User: The target is a YopX protein domain-containing protein.

Target sequence: MNTAWRVWNGHEMYYRDDEQELSLEIGKDEWILWRNDPDGCRVALAKSFDGESVLMWGTGFFDAGVIYQADIIKGKRESTGHPGYDEVLGKVEFSKDTHGFYIEGMGAGPLYNIEPNFELLGDVYQNPELLEGVE

Starting minibinder: ERFLVEIEKPGAEDDAPVVPTAEGDALIVQVDTRDDTYIFLHALPVDVSDFDVTARIRDGRVHVDLRERQ

Structure prediction before any mutation:
């Protein structure tokens, strides 16, 4: 079982595969991201209860890389009421109502039906400016 | 090839139930304490699906041993 994840700690994004010795500890009501030192010491890089940190899961969708929750996507989707395409620009969220990933923003809709060759622009934590003015 | 991974779990009792799983480049360790279940996700630098994996808890640490078969 390969699980994609990343953690924002308020100022830095940590990806599962970008650093050696990262361990994600998941308990009943909390999680902690650790960096393990070969000498046996470990450092907490982020904690679910520190008021700043966010754990984000991969969506299972891929293009030029893994798509995560909170990613910002630009692309297009077939229009439902007329020929042609609607422009898409928004953030990836999980929707409990539809039990799936959804792009919220311009051209909102399910992640699974966006046209191929969409662009992954960044994410809402590192690139909040990309969504300025989007309703 | 062999990997030795130590994951600290303060307060875990010696010989508490622990279940390690190696899939792809991921080590997944489940630790059952009396009050809760914890999952540790740890990435390794190579595919370890064919490694033999064992684990046990001593002195508040999970000791994981991954050994390549042959």
């Amino acid at each position: 079982m390969n699980t994609a994840w990343r953690v924002w700690n308020g100022h830095e994004m940590y990806y599962r595969d970008d650093e050696q010795e990262l361990s994600l500890e998941i308990g009943k009501d909390e999680w902690i991201l650790w960096r393990n030192d070969p000498d046996g010491c470990r450092v907490a890089l982020a904690k679910s209860f520190d008021g700043e940190s966010v754990l984000m899961w991969g969506t299972g969708f891929f293009d030029a890389g893994v798509i995560y929750q909170a990613d910002i996507i630009k692309g297009k989707r077939e229009s439902t009421g007329h020929p042609g395409y609607d422009e898409v620009l928004g953030k990836v969220e999980f929707s409990k109502d539809t039990h799936g990933f959804y792009i919220e923003g311009m051209g909102a809709g399910p992640l699974y039906n966006i046209e191929p060759n969409f662009e992954l622009l960044g994410d809402v934590y590192q690139n909040p400016e990309l969504l300025e003015g989007v309703e | 090839e062999r990997f030795l991974v130590e994951i600290e779990k303060p307060g875990a009792e010696d010989d508490a139930p622990v279940v390690p799983t190696a899939e792809g480049d991921a080590l997944i360790v489940q630790v059952d304490t009396r009050d809760d279940t914890y999952i540790f996700l740890h990435a390794l630098p190579v595919d370890v699906s064919d490694f033999d994996v064992t684990a046990r808890i001593r002195d508040g640490r999970v000791h994981v041993d991954l050994r390549e078969r042959q």

Expert: All structures and effects on binding described here come from a prediction model, not from laboratory measurement.

User: The first step is E to Y at position 23, in the binder's second strand. What happens?

Expert: Predicted binding is much weaker. Binder E23 only grazes target M1, yet with tyrosine the model cannot place the binder reliably. So slight a contact does not explain so large an effect. The starting design remains the reference, against which the next edit is compared.

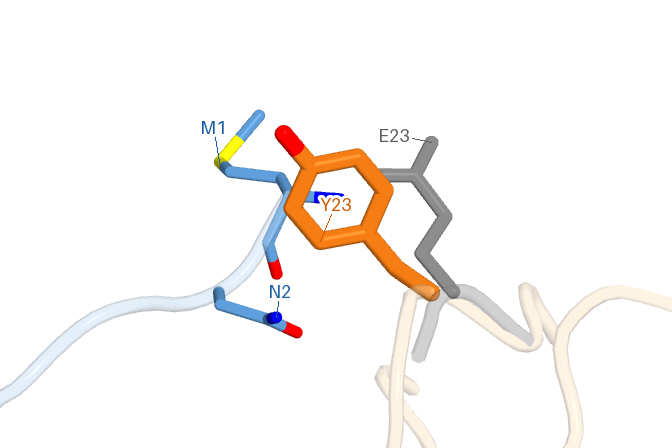
E to Y at position 23 is overlaid on the reference pose, with the old side chain gray, the new one orange, and target M1 and N2 blue. Dashes in these pictures mark polar contacts in a single prediction; the text counts only contacts that most of the models share.

User: What about K to N at position 9, in a binder loop?

Expert: The calculation strongly disfavors it. Binder K9 forms a salt bridge with target E25, while the asparagine variant has no dependable docked arrangement. Asparagine is shorter and neutral, so losing the charge pair is a likely cause. K9 stays.

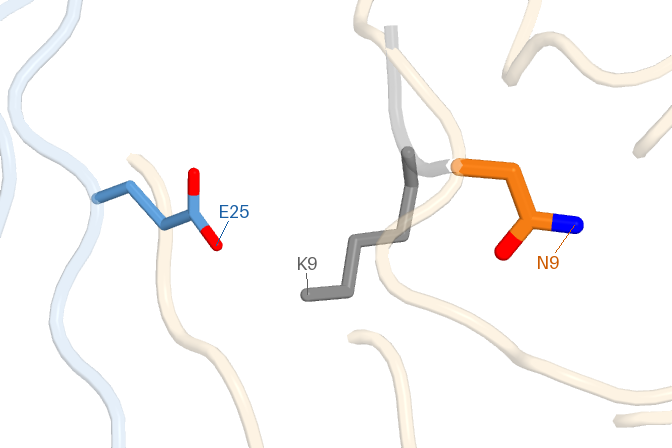
K to N at position 9 is superimposed on the reference pose beside target E25.

User: How does Y to V at position 38, in the fourth strand, fare?

Expert: It brings a large predicted gain and becomes the reference. Binder Y38 lies against target G27, whereas V38 rests against target E25. Binder H42 also gains a hydrogen bond to the backbone of target Q20. Valine is compact and suits strands, so it may help this one settle along the target strand it pairs with.

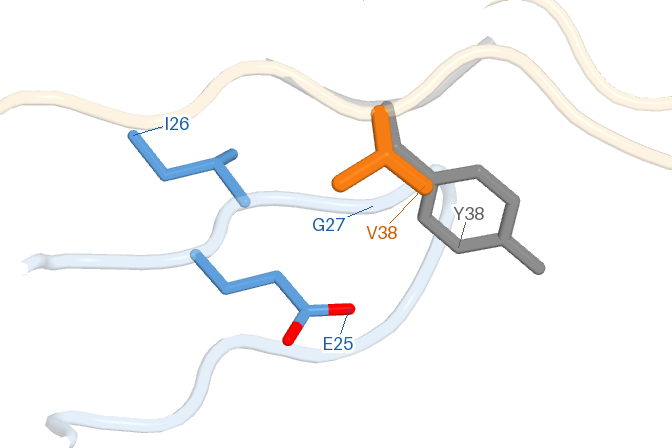
Y to V at position 38 is shown with target E25, I26 and G27.

User: With V38 in place, what does E to R at position 8, in the first strand, do?

Expert: This variant is predicted to bind more weakly. Binder E8 contacts target C41 and R42 and hydrogen bonds to R42 through both backbone and side chain. Arginine keeps the packing and the bond from its own backbone, but its side chain now touches target G40 and bonds to that backbone instead. A positive charge near target R42 may be the cost. The reference keeps E8.

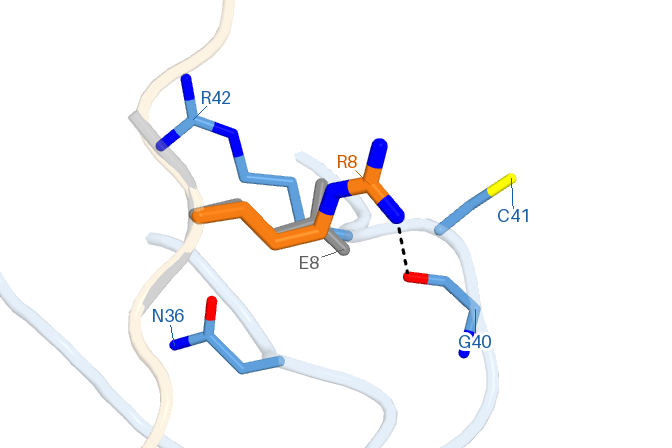
E to R at position 8 appears with target N36, G40, C41 and R42.

User: And F to Q at position 40, in the fourth strand?

Expert: The predicted loss is large. Binder F40 leans against target E25, and with glutamine the model finds no convincing way to dock the binder. The ring probably gives the strand pairing a broad, firm surface that a flexible polar side chain cannot supply. F40 is retained.

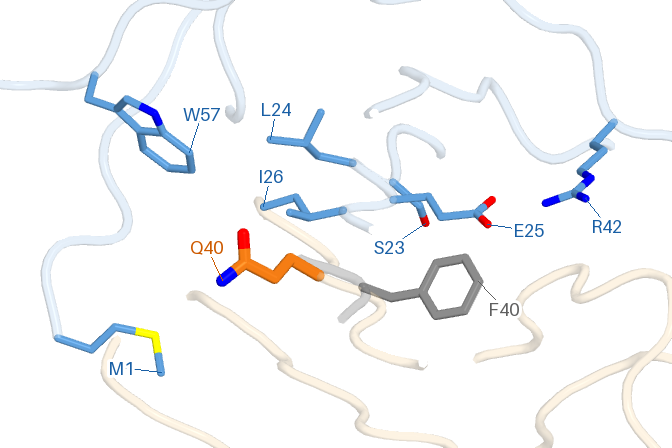
F to Q at position 40 is laid over the reference pose among target M1, S23, L24, E25, I26, R42 and W57.

User: Next door, what comes of L to R at position 41?

Expert: Predicted binding is far weaker, so L41 stays. Binder L41 makes a backbone hydrogen bond with target L24 and nestles against target L24, I26 and W57. With arginine, the binder's placement becomes uncertain. A long, charged side chain is probably a poor match for this hydrophobic patch.

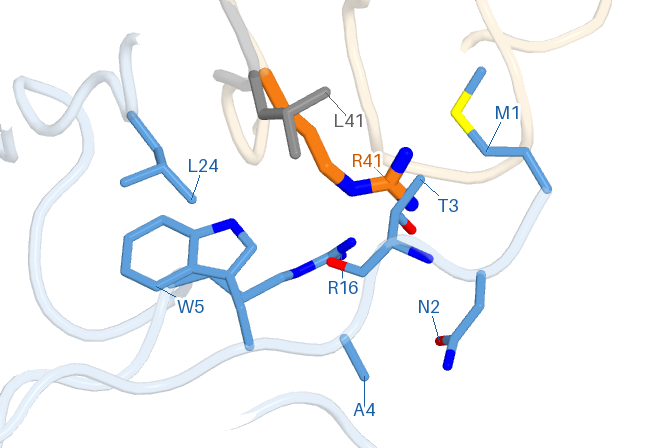
L to R at position 41 is overlaid on the reference pose near target residues including T3, W5, R16 and L24.

User: What does A to S at position 26, in the third strand, change?

Expert: Predicted binding is about the same. Binder A26 sits against target T3, while serine only brushes target T3 and R16. The site appears to accept either small side chain, with no evident benefit from the hydroxyl. The reference keeps alanine.

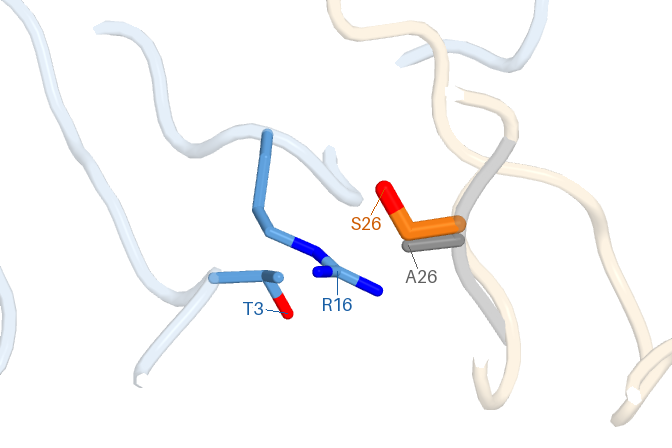
A to S at position 26 is shown beside target T3 and R16.

User: The next step is D to H at position 36, in a loop. How does it compare?

Expert: It is strongly disfavored by the calculation. Binder D36 makes glancing contact with target G27 and K28, and histidine has no consistent partner on the target. The aspartate's negative charge may complement K28, though such light contacts leave the size of the loss unexplained. D36 stays.

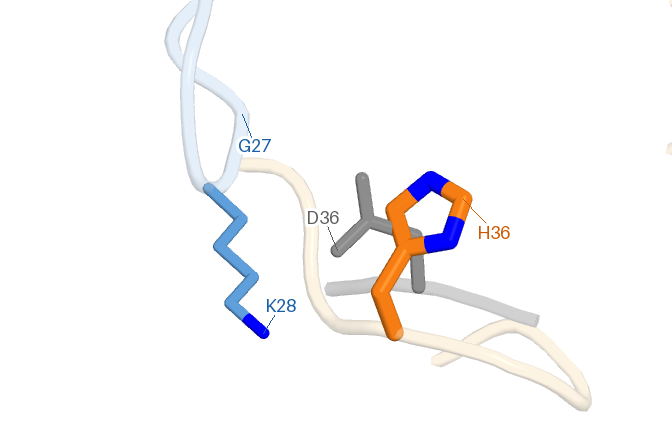
D to H at position 36 appears with target G27 and K28.

User: What about E to W at position 8?

Expert: Predicted binding is weaker, and the edit is dropped. Like glutamate, tryptophan contacts target C41 and R42 and bonds to R42 through its own backbone. It lacks the glutamate side chain's hydrogen bond to the R42 backbone, and the large ring finds no new partner that might compensate.

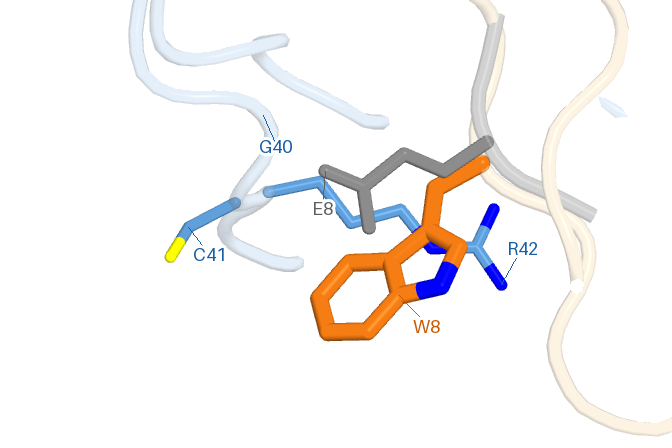
E to W at position 8 is drawn with target G40, C41 and R42.

User: How does P to S at position 45, in a loop, turn out?

Expert: The calculation sees essentially no difference. Binder P45 touches target Q20, while serine has no lasting contact. Binder H42 loses its contact with target E21 and its hydrogen bonds to the backbones of target Q20 and L22, but binder A43 gains a backbone bond with L22. These changes may offset each other. The reference keeps P45.

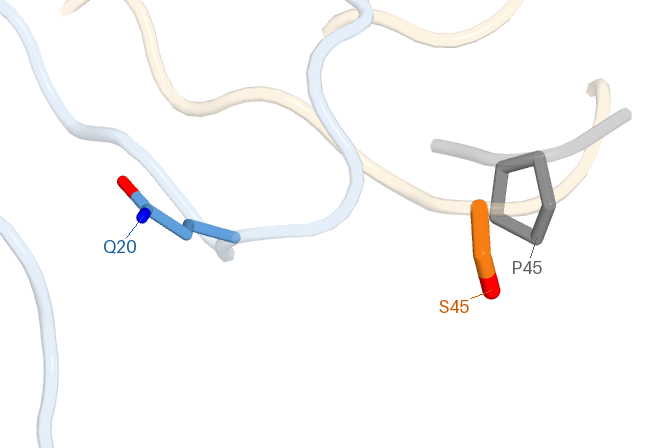
P to S at position 45 is shown next to target Q20.

User: And I to T at position 7, in the first strand?

Expert: That gives a large predicted loss. Binder I7 only skims target S23 and N36, yet the threonine variant cannot be docked with confidence. The contacts do not account for this, though the larger, nonpolar isoleucine may support the binder's own fold. I7 is kept.

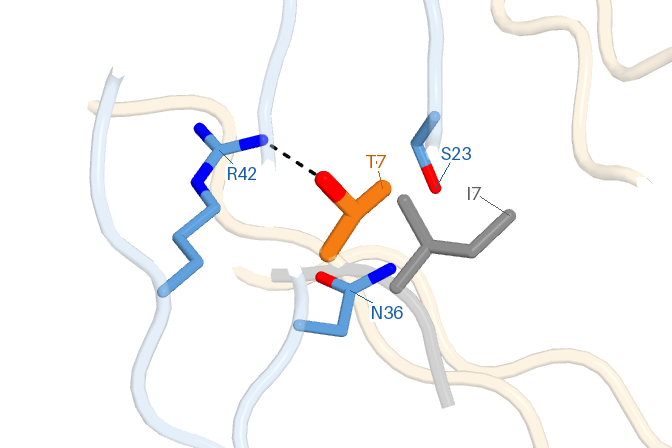
I to T at position 7 appears with target S23, N36 and R42.

User: What follows from D to E at position 25, in a loop?

Expert: The variant is predicted to bind much more weakly. Binder D25 forms a salt bridge with target R16 while lying near the like charge of target D17. Glutamate loses the bridge but remains near D17, and a new contact between binder I28 and target T3 does not make up the difference. The charge is unchanged, so side-chain length seems to matter. D25 stays.

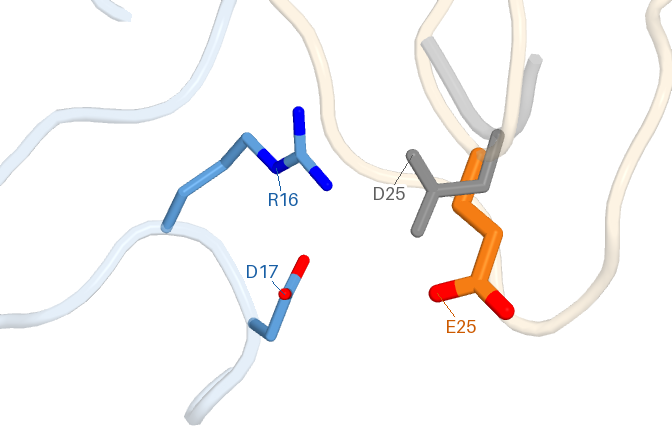
D to E at position 25 is drawn with target R16 and D17.

User: How about L to F at position 41?

Expert: It is disfavored by the calculation. Phenylalanine preserves the backbone bond to target L24 and the packing with target L24 and I26, but loses leucine's contact with target W57. Binder H42 also parts from target E21, and binder A43 from target R16. The ring may fit the patch awkwardly and shift its neighbors. The reference retains L41.

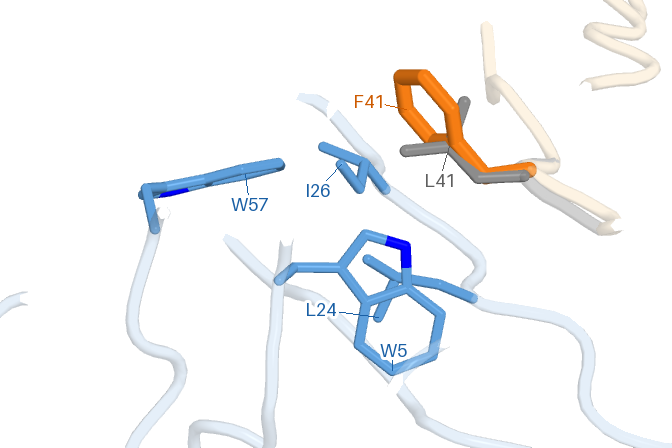
L to F at position 41 is shown among target W5, L24, I26 and W57.

User: What does E to P at position 8 do?

Expert: Predicted binding is much stronger, and this variant, carrying P8 and V38, becomes the reference. Proline gives up glutamate's contact with target C41 and its side-chain hydrogen bond, but fits against target N36, G40 and R42 while keeping the backbone bond to R42. Binder I28 also meets target T3. The compact ring may suit this surface and hold the backbone in a useful shape.

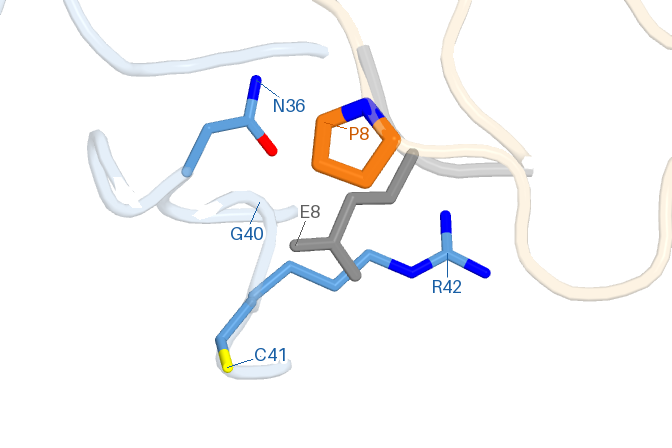
E to P at position 8 appears with target N36, G40, C41 and R42.

User: On that reference, what is the effect of I to Y at position 7?

Expert: The predicted loss is large, so I7 stays. Isoleucine lightly touches target S23 and N36, and tyrosine grazes only S23. Binder P8 loses its contacts with target N36 and G40, and binder P10 with target R42. Binder D36 gains packing and a hydrogen bond with target K28, and binder P45 meets target Q20, but these evidently fall short. The bulky ring may displace the segment around P8.

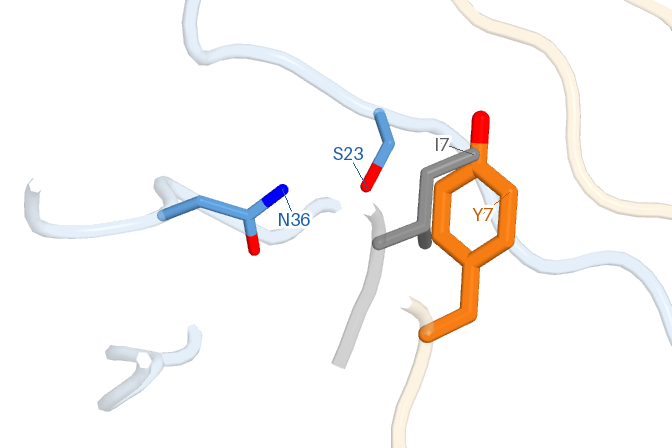
I to Y at position 7 is shown beside target S23 and N36.

User: And E to V at position 23?

Expert: The calculation strongly disfavors this edit. Binder E23 brushes target M1 and T3, while valine brushes only M1. Binder I28 loses its contact with T3, and binder R61 gains one with target G40. Since tyrosine also fares badly here, glutamate's charge may matter, but the contacts give no clear reason. E23 is retained.

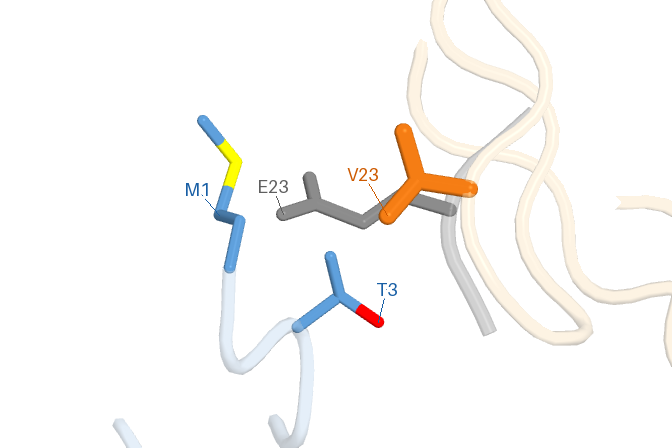
E to V at position 23 is drawn with target M1 and T3.

User: What happens with L to N at position 41?

Expert: Predicted binding is much weaker, and the reference is unchanged. Leucine covers target L24, I26 and W57, whereas asparagine leaves the model without a trustworthy complex. As with arginine, a polar group seems ill suited to this nonpolar surface.

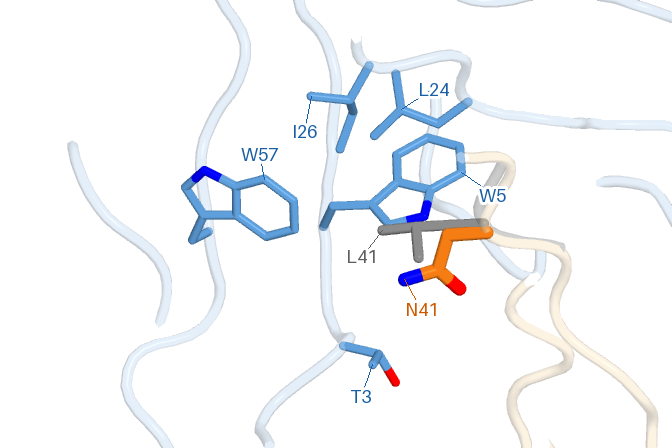
L to N at position 41 is superimposed on the reference pose with target T3, W5, L24, I26 and W57.

User: How does L to I at position 41 compare?

Expert: It is predicted to bind more weakly, so L41 stays. Isoleucine keeps the backbone bond to target L24 and the contact with target W57, but loses the packing against target L24 and I26. Binder H42 also loses touch with target E21. Branching closer to the backbone probably keeps isoleucine from spanning the patch as leucine does.

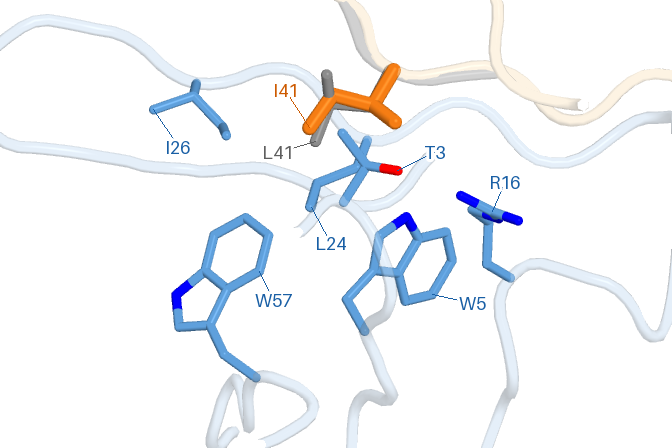
L to I at position 41 appears among target T3, W5, R16, L24, I26 and W57.

User: Which design ranks highest overall?

Expert: It is the one carrying Y to V at position 38 and E to P at position 8. Its predicted binding is much stronger than the starting design's, and its interface is modelled with confidence.

Final sequence: ERFLVEIPKPGAEDDAPVVPTAEGDALIVQVDTRDDTVIFLHALPVDVSDFDVTARIRDGRVHVDLRERQ

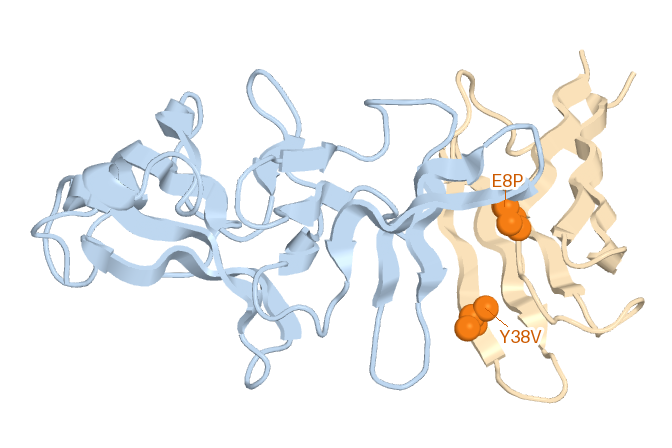
The whole final complex is shown with the target pale blue, the binder pale orange, and the side chains that differ from the start as orange spheres.

User: What does this target want from a binder?

Expert: The predictions favor a paired strand, with binder I39 and L41 making backbone hydrogen bonds to target I26 and L24. At position 41, leucine alone among the residues tried reaches target L24, I26 and W57 together. The other hydrophobic residues tried there bring a predicted loss, and the polar or charged ones a large loss. Along the same strand, compact V38 and aromatic F40 lie against target E25, while binder H42 hydrogen bonds to target Q20, L22 and S23.

Beside that strand, the calculation favors proline at binder position 8, against target N36, G40 and R42, over glutamate, arginine or tryptophan. It also favors salt bridges from binder K9 to target E25 and from binder D25 to target R16, where even glutamate is a poor substitute.

Binder positions 26 and 45 tolerate serine without predicted benefit. Light contact does not make a position free to change, however: the predictions favor keeping binder I7, E23 and D36, where every replacement tried brings a large loss.